# Reshaping a helical minibinder against the HupH C-terminal domain

The binder covers a patch of beta strands, their adjoining loops and a neighboring helical stretch, where hydrophobic and acidic side chains lie close together. This surface belongs to the HupH hydrogenase expression protein C-terminal domain-containing protein from Pseudomonadota. The binder has 65 residues in three helices. All structures and binding outcomes described here are computed, not measured.

Target sequence: MPLPHGHAGSANALEELKSHIATGNARPVLTEVLAALDRLLDSGEATTIDLGAFPFGPGDERLLDELLGPGEVTATIEALGRSIVAETGVPGVWRIDHFDERGETLSRFIEVTLIPDILKTQQGDAAQGRADLAERLAAFDARSPGGQAHD

Starting binder sequence: SKEEIIEKFQRVFEQLVNTPLSDPEHRILKREVQALMKELWKMGVGQEFFNPYYHEYRRFMRRQR

Predicted starting complex, target first:
């Protein structure tokens, strides 16, 4: 249905029309996802698609979500604001959405990969984690009555 | 320029992770970092650039405990 012509009577009417804007860029994004899946399957190459690099409105978002569908895996990261990492209904195709403190969109990506890197524990962080846990365990052991030798 | 914004982001991010959570300035710096990240994202800076900063902020959070 074509958008109405003529003067909008209020700011609310204009904002409602803007919320349905589609730029036609959902299909090119999905075509790129197919190519990225080919690369993933062929060589293990991960691909990131930046949804802020081109016009991409709510109508494009809706079509993208419709064709990709929901998946079973979702992660939330609380760091520089809230981040939501969700596998879509297409395995290996992930949505990554970052938000600011007010809940407004900070950035949006599609990643085509077996597992997004932002979810991976870094090796150095795991090494520090091991050291921290060992220290906590030693402190716990020192609270034992009688001061037994470590076993 | 994009390069200038990257430099500013990195400078403010360094300030951020050296400012304790209990300091009221931390929240101000965090908002500034987020604004710069949004600008960079709109200029085509991808997740691979931001990943190390998300990991570093998590390291900062662990230090606060």
């Amino acid at each position: 249905m074509p958008l109405p012509h003529g003067h909008a009577g209020s700011a609310n009417a204009l904002e409602e029309l803007k919320s349905h804007i589609a730029t036609g860029n959902a299909r090119p994004v999905l075509t790129e996802v197919l190519a990225a899946l080919d690369r993933l399957l062929d060589s293990g190459e991960a691909t990131t698609i930046d949804l802020g690099a081109f016009p991409f409105g709510p109508g494009d978002e809706r079509l993208l979500d419709e064709l990709l569908g929901p998946g079973e895996v979702t992660a939330t990261i609380e760091a520089l604001g809230r981040s939501i990492v969700a596998e879509t209904g297409v395995p290996g195709v992930w949505r990554i959405d970052h938000f600011d403190e007010r809940g407004e969109t900070l950035s949006r990506f599609i990643e085509v990969t077996l597992i997004p890197d932002i979810l991976k524990t870094q090796q150095g962080d795991a090494a520090q984690g091991r050291a921290d846990l060992a220290e906590r365990l030693a402190a716990f052991d020192a609270r034992s009555p009688g001061g037994q030798a470590h076993d | 320029s994009k390069e200038e914004i990257i430099e500013k982001f990195q400078r403010v991010f360094e300030q951020l992770v050296n400012t304790p959570l209990s300091d009221p300035e931390h929240r101000i710096l965090k908002r500034e970092v987020q604004a710069l990240m949004k600008e960079l994202w709109k200029m085509g800076v991808g997740q691979e650039f931001f990943n190390p900063y998300y990991h570093e902020y998590r390291r900062f959070m662990r230090r606060q405990r």

Each variant is built on the best design so far and compared with it. Changes always refer to the binder.

## p.Lys38Thr/p.Gly46Ile/p.Asn51Tyr

In helix 2, Lys38 touches target Leu106 and hydrogen-bonds to the Thr105 backbone. Loop residue Gly46 grazes target Phe109, and Asn51 in helix 3 rests on target Ile118. The predicted effect of the three changes on binding is detrimental.

Tyr51 hydrogen-bonds to target Glu111, but Thr38 loses the backbone bond, and binder Trp41 loses its bonds to target Asp50 and Arg108. These losses may outweigh the gain. The starting design stays.

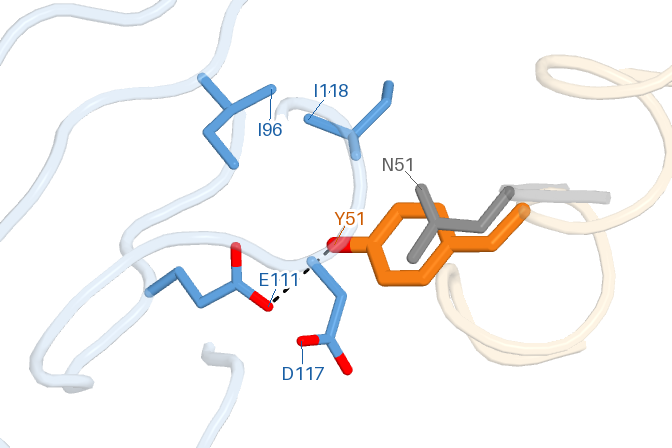
Close-up of p.Asn51Tyr, with the old side chain gray, the new one orange, and target Ile96, Glu111, Asp117 and Ile118 blue. Here and below, any dashes link polar atoms that lie close in one sampled model; the text counts only contacts that most of the models share.

## p.Arg27Lys

Arg27 in helix 2 forms a salt bridge with target Glu101. Applying p.Arg27Lys yields a binder predicted to be about equivalent to the starting design, which is retained. Lysine keeps the charge but makes no lasting contact, suggesting that this bridge adds little.

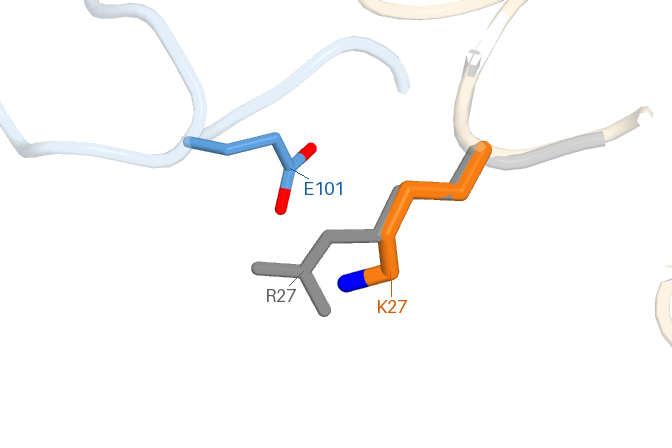
The p.Arg27Lys change beside target Glu101.

## p.Tyr54His/p.Met61Gln

In helix 3, Tyr54 lies against target Leu80, His98 and Ile118 and hydrogen-bonds to that histidine, while Met61 has no consistent partner. Predicted affinity for this variant goes up, and both changes are carried forward.

His54 keeps the packing without the hydrogen bond. Gln61 bonds to the backbone of target Glu78 and touches Ala79, and binder Lys30 and Gln34 engage target Glu101. An amide suits an exposed backbone, though this variant alone cannot assign the credit.

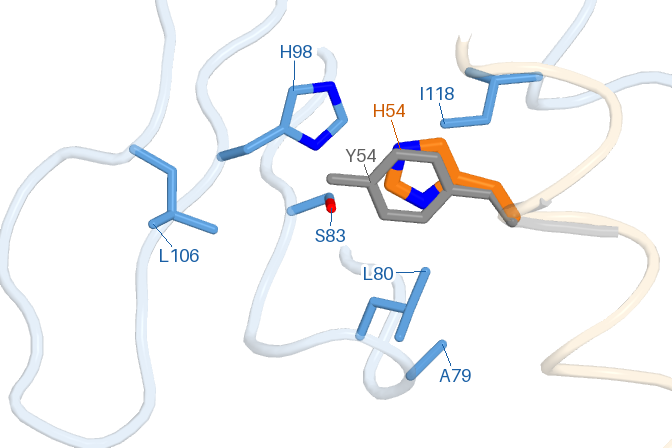
The p.Tyr54His change among target Leu80, His98 and Ile118.

## p.Tyr57Glu/p.Arg58Phe

Tyr57 in helix 3 covers target Ala79 and Leu80, and its neighbor Arg58 brushes target Ile77, Ala79 and Ile118. Under these changes, modelled affinity moves sharply downward, and neither is kept.

The variant cannot be placed reliably on the target, so its contacts are unknown. A carboxylate facing a hydrophobic loop is one plausible cause.

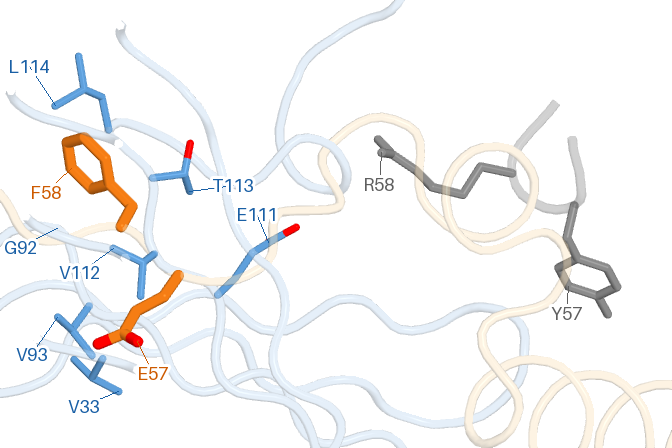
The p.Tyr57Glu/p.Arg58Phe variant laid onto the earlier design's pose, with target Val93, Glu111 and Leu114.

## p.His54Tyr

Binder His54 sits against target Leu80, His98 and Ile118. As far as predicted binding goes, restoring tyrosine is roughly neutral, so histidine stays.

The hydrogen bond to target His98 returns, while binder Gln34 and Lys38 lose bonds. Either ring seems to serve, which points to Gln61 as the source of the earlier gain.

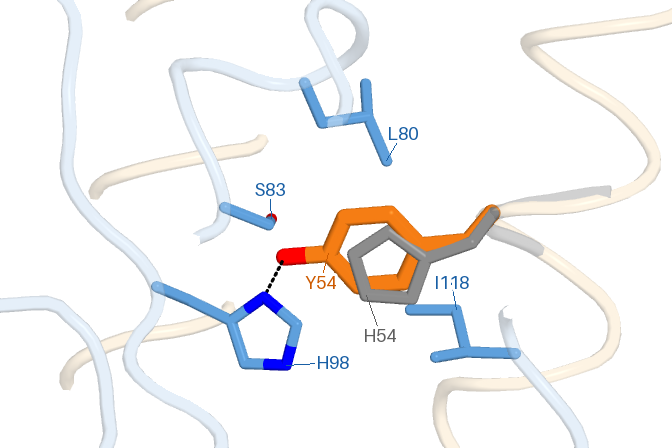
The p.His54Tyr change with target Leu80, Ser83, His98 and Ile118.

## p.Phe50Ile/p.Arg62Met

In helix 3, Phe50 skims target Phe109, and Arg62 forms a salt bridge with target Asp125. The pair of changes is expected to leave affinity essentially intact and is not adopted.

Ile50 has no regular partner, and Met62 trades the bridge for contact with target Gln128. New packing, including binder Trp41 against target His98, may offset the losses.

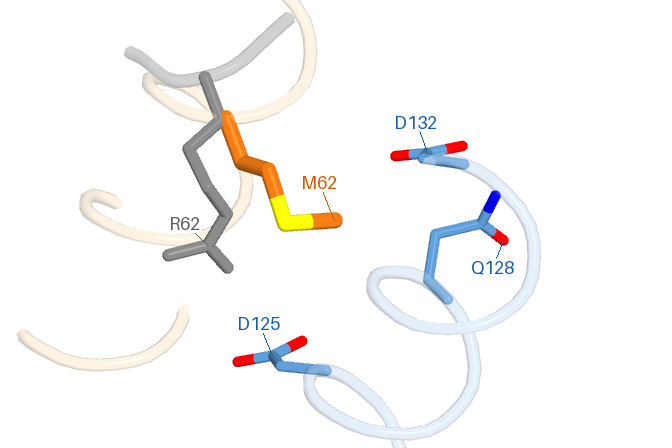
The p.Arg62Met change near target Asp125, Gln128 and Asp132.

## p.Phe13Asp/p.His54Ser/p.His55Met

Phe13 in helix 1 and His54 in helix 3 both touch target Leu80. Binder His55 rests on target Ile118 and hydrogen-bonds to Asp117 and Gln122. The computed effect of replacing all three is strongly detrimental, and the variant is dropped.

No dependable binding arrangement emerges. Removing two rings from around target Leu80 while adding a charge probably disrupts hydrophobic packing, and methionine cannot reproduce histidine's hydrogen bonds.

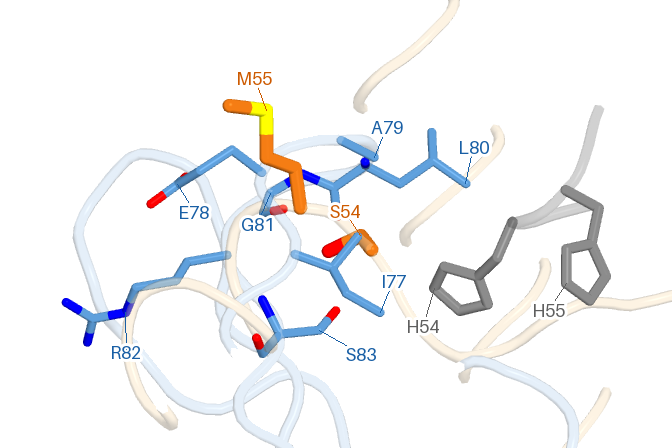
The p.His54Ser/p.His55Met changes laid onto the earlier design's pose, with target Ile77 through Ser83.

## p.Tyr57Ala

Binder Tyr57 leans on target Ala79 and Leu80. Applying p.Tyr57Ala yields a tighter predicted binder, which becomes the best design so far.

Alanine reaches the same residues with just a methyl group. Binder Gln34 gains a bond to the target Leu80 backbone, and binder Arg58 settles against target Ile77. Less bulk may let the target loop fit more closely.

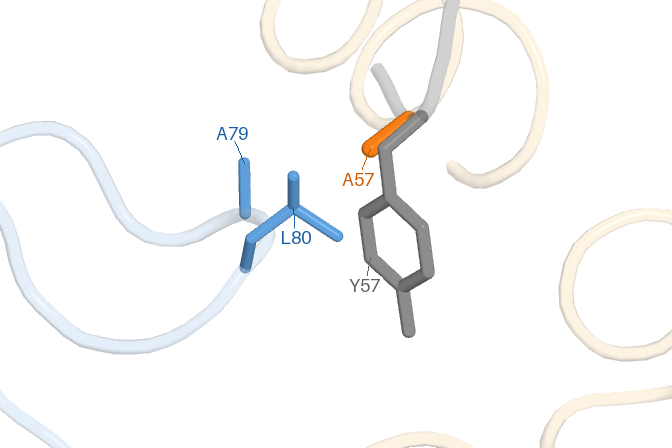
The p.Tyr57Ala change against target Ala79 and Leu80.

## p.Trp41Phe/p.Gln47Leu/p.His54Tyr

Trp41 in helix 2 hydrogen-bonds to target Asp50 and covers Gly52, Leu106, Ser107 and Phe109. In helix 3, Gln47 bonds to target His98 and touches Phe109, while binder His54 meets target Leu80, His98 and Ile118. Predicted affinity for the variant goes up, and all three changes are kept.

Phe41 retains target Leu106, Ser107 and Phe109, Leu47 lies on target Ile96 and Phe109, and Tyr54 bonds to target His98. Nonpolar side chains plausibly match this strand surface better. Tyr54 alone made little difference earlier, so positions 41 and 47 are the likelier contributors, though they cannot be separated.

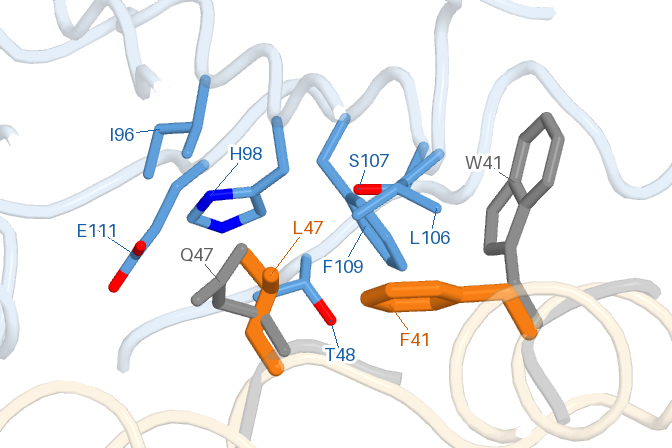
The p.Trp41Phe/p.Gln47Leu changes over target Ile96, His98, Leu106 and Phe109.

## p.Lys38Glu/p.Leu47Ile/p.Arg59Met

Binder Lys38 touches target Leu106, Leu47 sits on target Ile96 and Phe109, and Arg59 in helix 3 pairs with target Asp125. Under these changes, predicted affinity moves steeply downward, and none is retained.

Glu38 and Met59 keep their packing, but the salt bridge disappears, and Ile47 shifts from target Ile96 toward Thr48 and His98. Making the binder more negative against an acidic surface probably contributes, as may isoleucine's different branching.

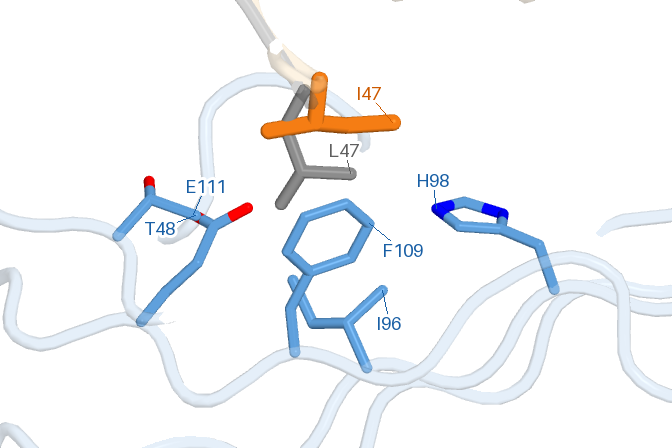
The p.Leu47Ile change with target Thr48, Ile96, His98 and Phe109.

## p.His55Tyr/p.Gln61Arg

Binder His55 hydrogen-bonds to target Gln122 and to both the side chain and backbone of Asp117. Binder Gln61 bonds to the target Glu78 backbone. For modelled binding, this pair of changes is detrimental and is set aside.

Arg61 preserves its backbone bond and adds packing. Tyr55 also keeps its backbone bond but loses those to side chains, which is the likelier cost.

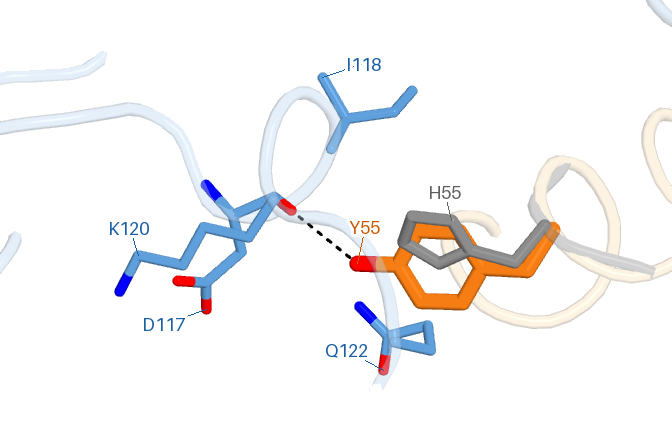
The p.His55Tyr change beside target Asp117, Ile118, Lys120 and Gln122.

## p.Phe13Val/p.Arg27Lys

Binder Phe13 contacts target Leu80, and Arg27 pairs with target Glu101. Together the changes are expected to lower affinity, and they are not kept.

Neither new side chain holds a target contact, and binder Lys30 replaces Arg31 in a bridge to target Glu101. Since Lys27 was tolerated in the starting design, valine's shorter reach is the more probable cause.

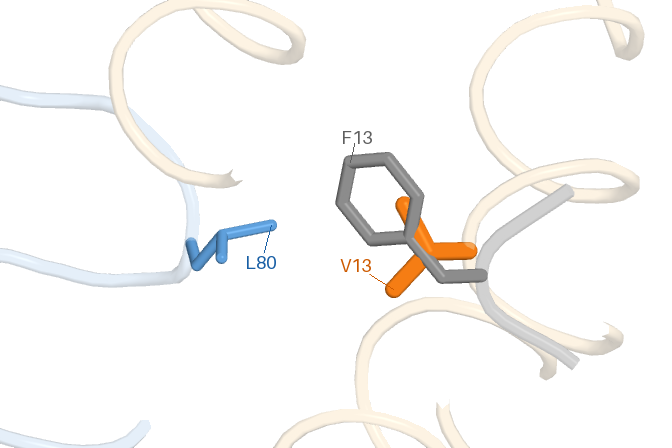
The p.Phe13Val change near target Leu80.

## p.Asn51Met/p.Arg62Tyr

Binder Asn51 now only brushes target Asp117 and Ile118, while Arg62 bridges to target Asp125. The predicted effect of changing both is severely detrimental, so the design stays as it is.

Met51 packs against target Ile118, and Tyr62 scarcely reaches target Asp125. Binder Leu47 loses target Ile96, and His55 loses its bond to the target Asp117 backbone. Losing the bridge was tolerated with Met62, so added bulk may be unsettling helix 3.

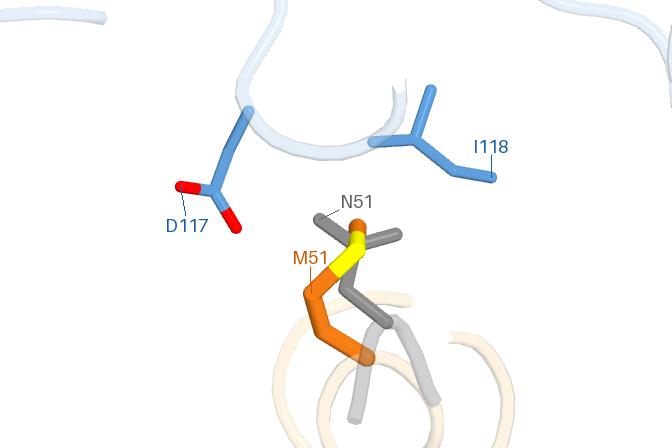
The p.Asn51Met change beside target Asp117 and Ile118.

## p.Leu21Glu

Leu21 lies in a binder loop without sustained target contact. Applying p.Leu21Glu yields a binder of about equal computed affinity, and leucine stays. Glutamate also finds no partner, consistent with a position outside the interface.

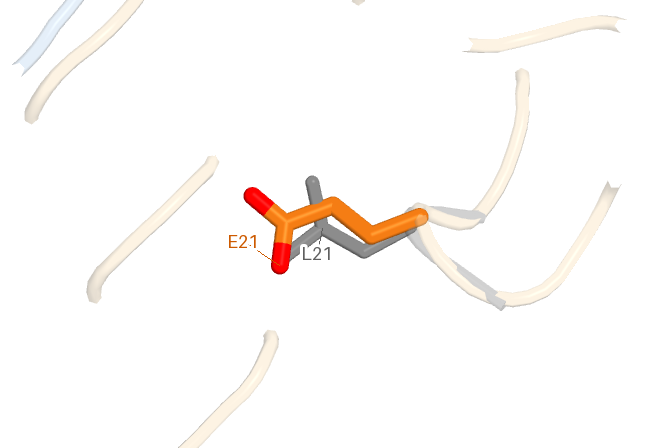
The p.Leu21Glu change, with no target residue near enough to draw.

## p.Phe41Asn/p.His55Gln

Binder Phe41 covers target Leu106, Ser107 and Phe109, and His55 engages target Asp117, Ile118 and Gln122. Predicted affinity for this variant goes far down, and it is discarded.

Asn41 bonds to target Asp50 but leaves Leu106 and Phe109. Gln55 bonds to the target Ile118 backbone in place of Asp117 and Gln122. The new bonds apparently cannot replace what the rings provide.

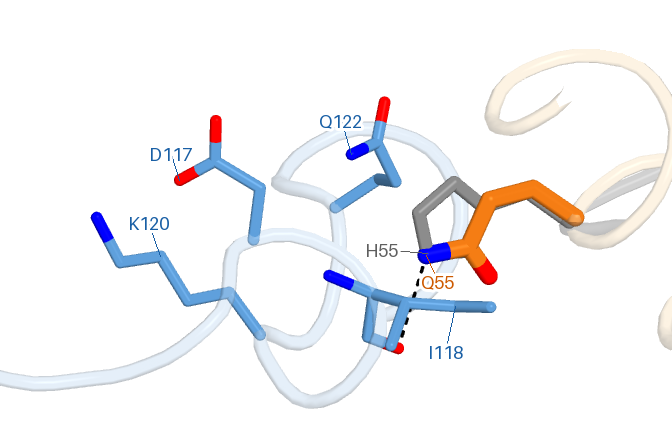
The p.His55Gln change with target Asp117, Ile118, Lys120 and Gln122.

## p.Asn18Ser

Asn18 in helix 1 makes no persistent target contact. Under p.Asn18Ser, modelled affinity hardly moves, and asparagine is retained. Serine likewise stays clear of the target, which probably explains the tolerance.

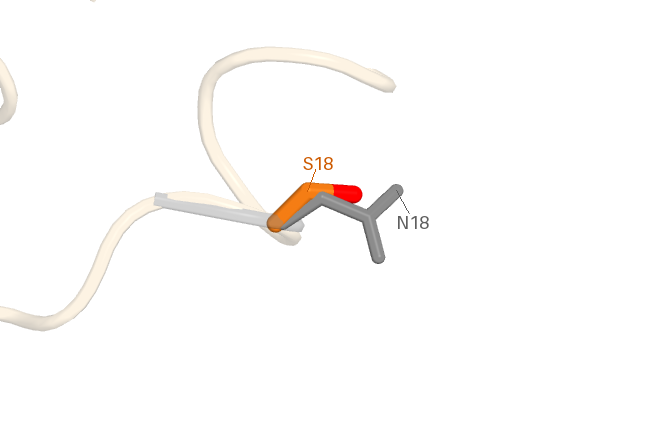
The p.Asn18Ser change, with no target residue within drawing range.

## p.Arg27His/p.Phe41Arg/p.Arg62Met

Binder Arg27 and Arg62 pair with target Glu101 and Asp125, respectively, and Phe41 lies on target Leu106, Ser107 and Phe109. As far as predicted binding goes, the combination is highly detrimental and is left behind.

His27 hydrogen-bonds to target Glu101, and Met62 touches target Gln128. Arg41 forms a salt bridge with target Asp50 but loses Leu106. Each of the outer bridges was dispensable before, so suspicion falls on placing a charge over the hydrophobic patch.

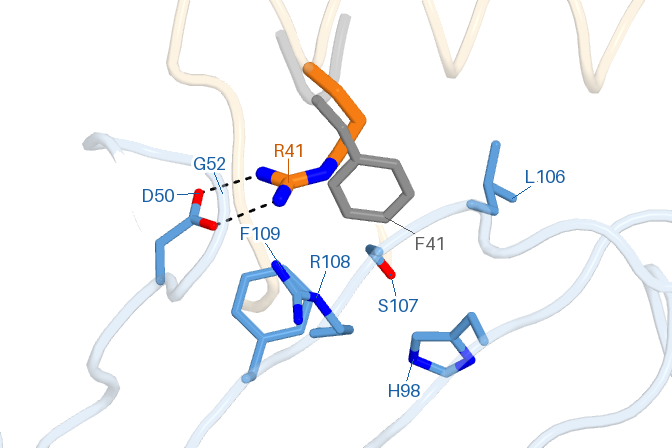
The p.Phe41Arg change among target Asp50, Leu106, Ser107 and Phe109.

## p.Phe41Asn/p.Leu47Asn/p.His55Gln

Binder Phe41 and Leu47 together cover target Ile96, Leu106 and Phe109, while His55 bonds to target Asp117 and Gln122. These changes are expected to lower affinity greatly, and none goes forward.

Every new amide finds a hydrogen bond: Asn41 to target Asp50, Asn47 to target His98 and Glu111, and Gln55 to the target Ile118 backbone. Such bonds compete with water and probably repay little of the lost hydrophobic burial.

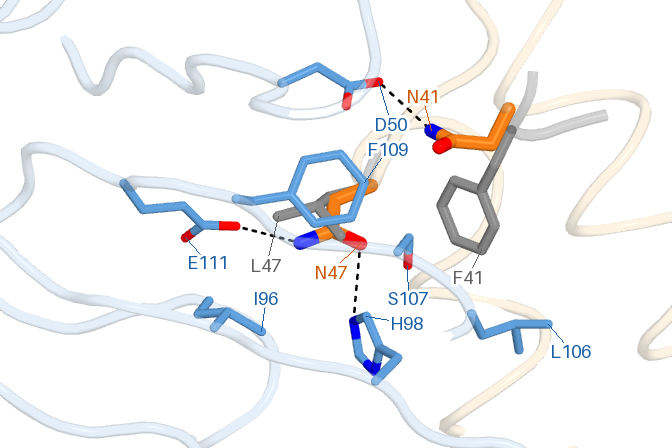
The p.Phe41Asn/p.Leu47Asn changes with target Asp50, His98, Phe109 and Glu111.

## p.Gln34Ser/p.Arg58Lys

Gln34 in helix 2 touches target Asp100 and bonds to the Leu80 and Glu101 backbones. Binder Arg58 rests on target Ile77. The predicted effect of the pair is about neutral, and it is not adopted.

Ser34 hydrogen-bonds to target Glu101, and Lys58 still meets target Ile77, so similar chemistry seems sufficient.

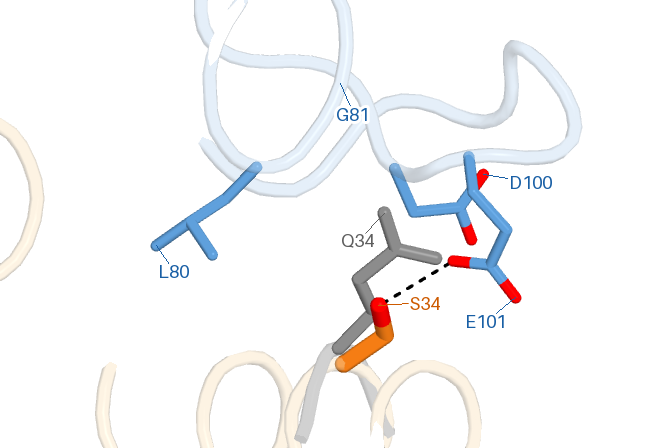
The p.Gln34Ser change near target Leu80, Gly81, Asp100 and Glu101.

## p.Trp41Phe/p.Gln47Leu/p.Tyr57Ala/p.Met61Gln

The best design overall carries these four changes, with position 54 back at tyrosine. It is predicted to bind far better than the starting design, and its interface is modelled with confidence.

Final binder sequence: SKEEIIEKFQRVFEQLVNTPLSDPEHRILKREVQALMKELFKMGVGLEFFNPYYHEARRFQRRQR

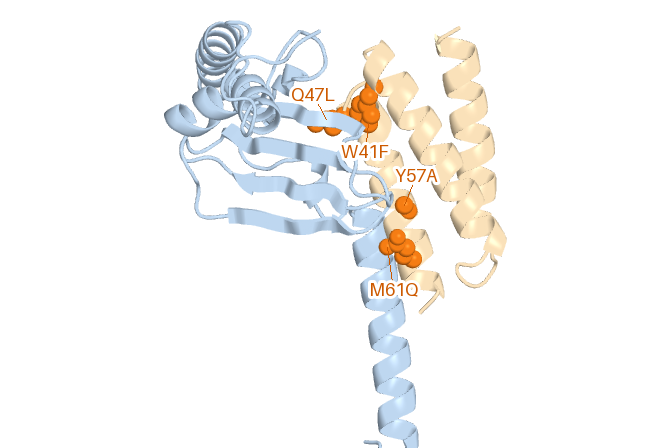
The whole final complex, with the target pale blue, the binder pale orange, and side chains that differ from the start as orange spheres.

The predictions favor a hydrophobic center, with binder Phe41 and Leu47 covering target Ile96, Leu106 and Phe109. Around target Leu80, they favor a large nonpolar residue at binder position 13, a tyrosine or histidine ring at 54, and a small side chain at 57.

Toward the edge, they favor well-placed hydrogen bonds, from binder His55 to target Asp117 and Gln122 and from binder Gln61 to the target Glu78 backbone. Binder arginines 27, 31, 59 and 62 complement target Glu101 and Asp125, although some of these bridges appear individually expendable.

The predictions disfavor polar or charged replacements in the hydrophobic center, added negative charge at the interface, and bulky residues at binder position 51. These warnings come from combined changes, so they are less certain for any single position. On this surface, new hydrogen bonds or salt bridges are not expected to make up for lost nonpolar packing.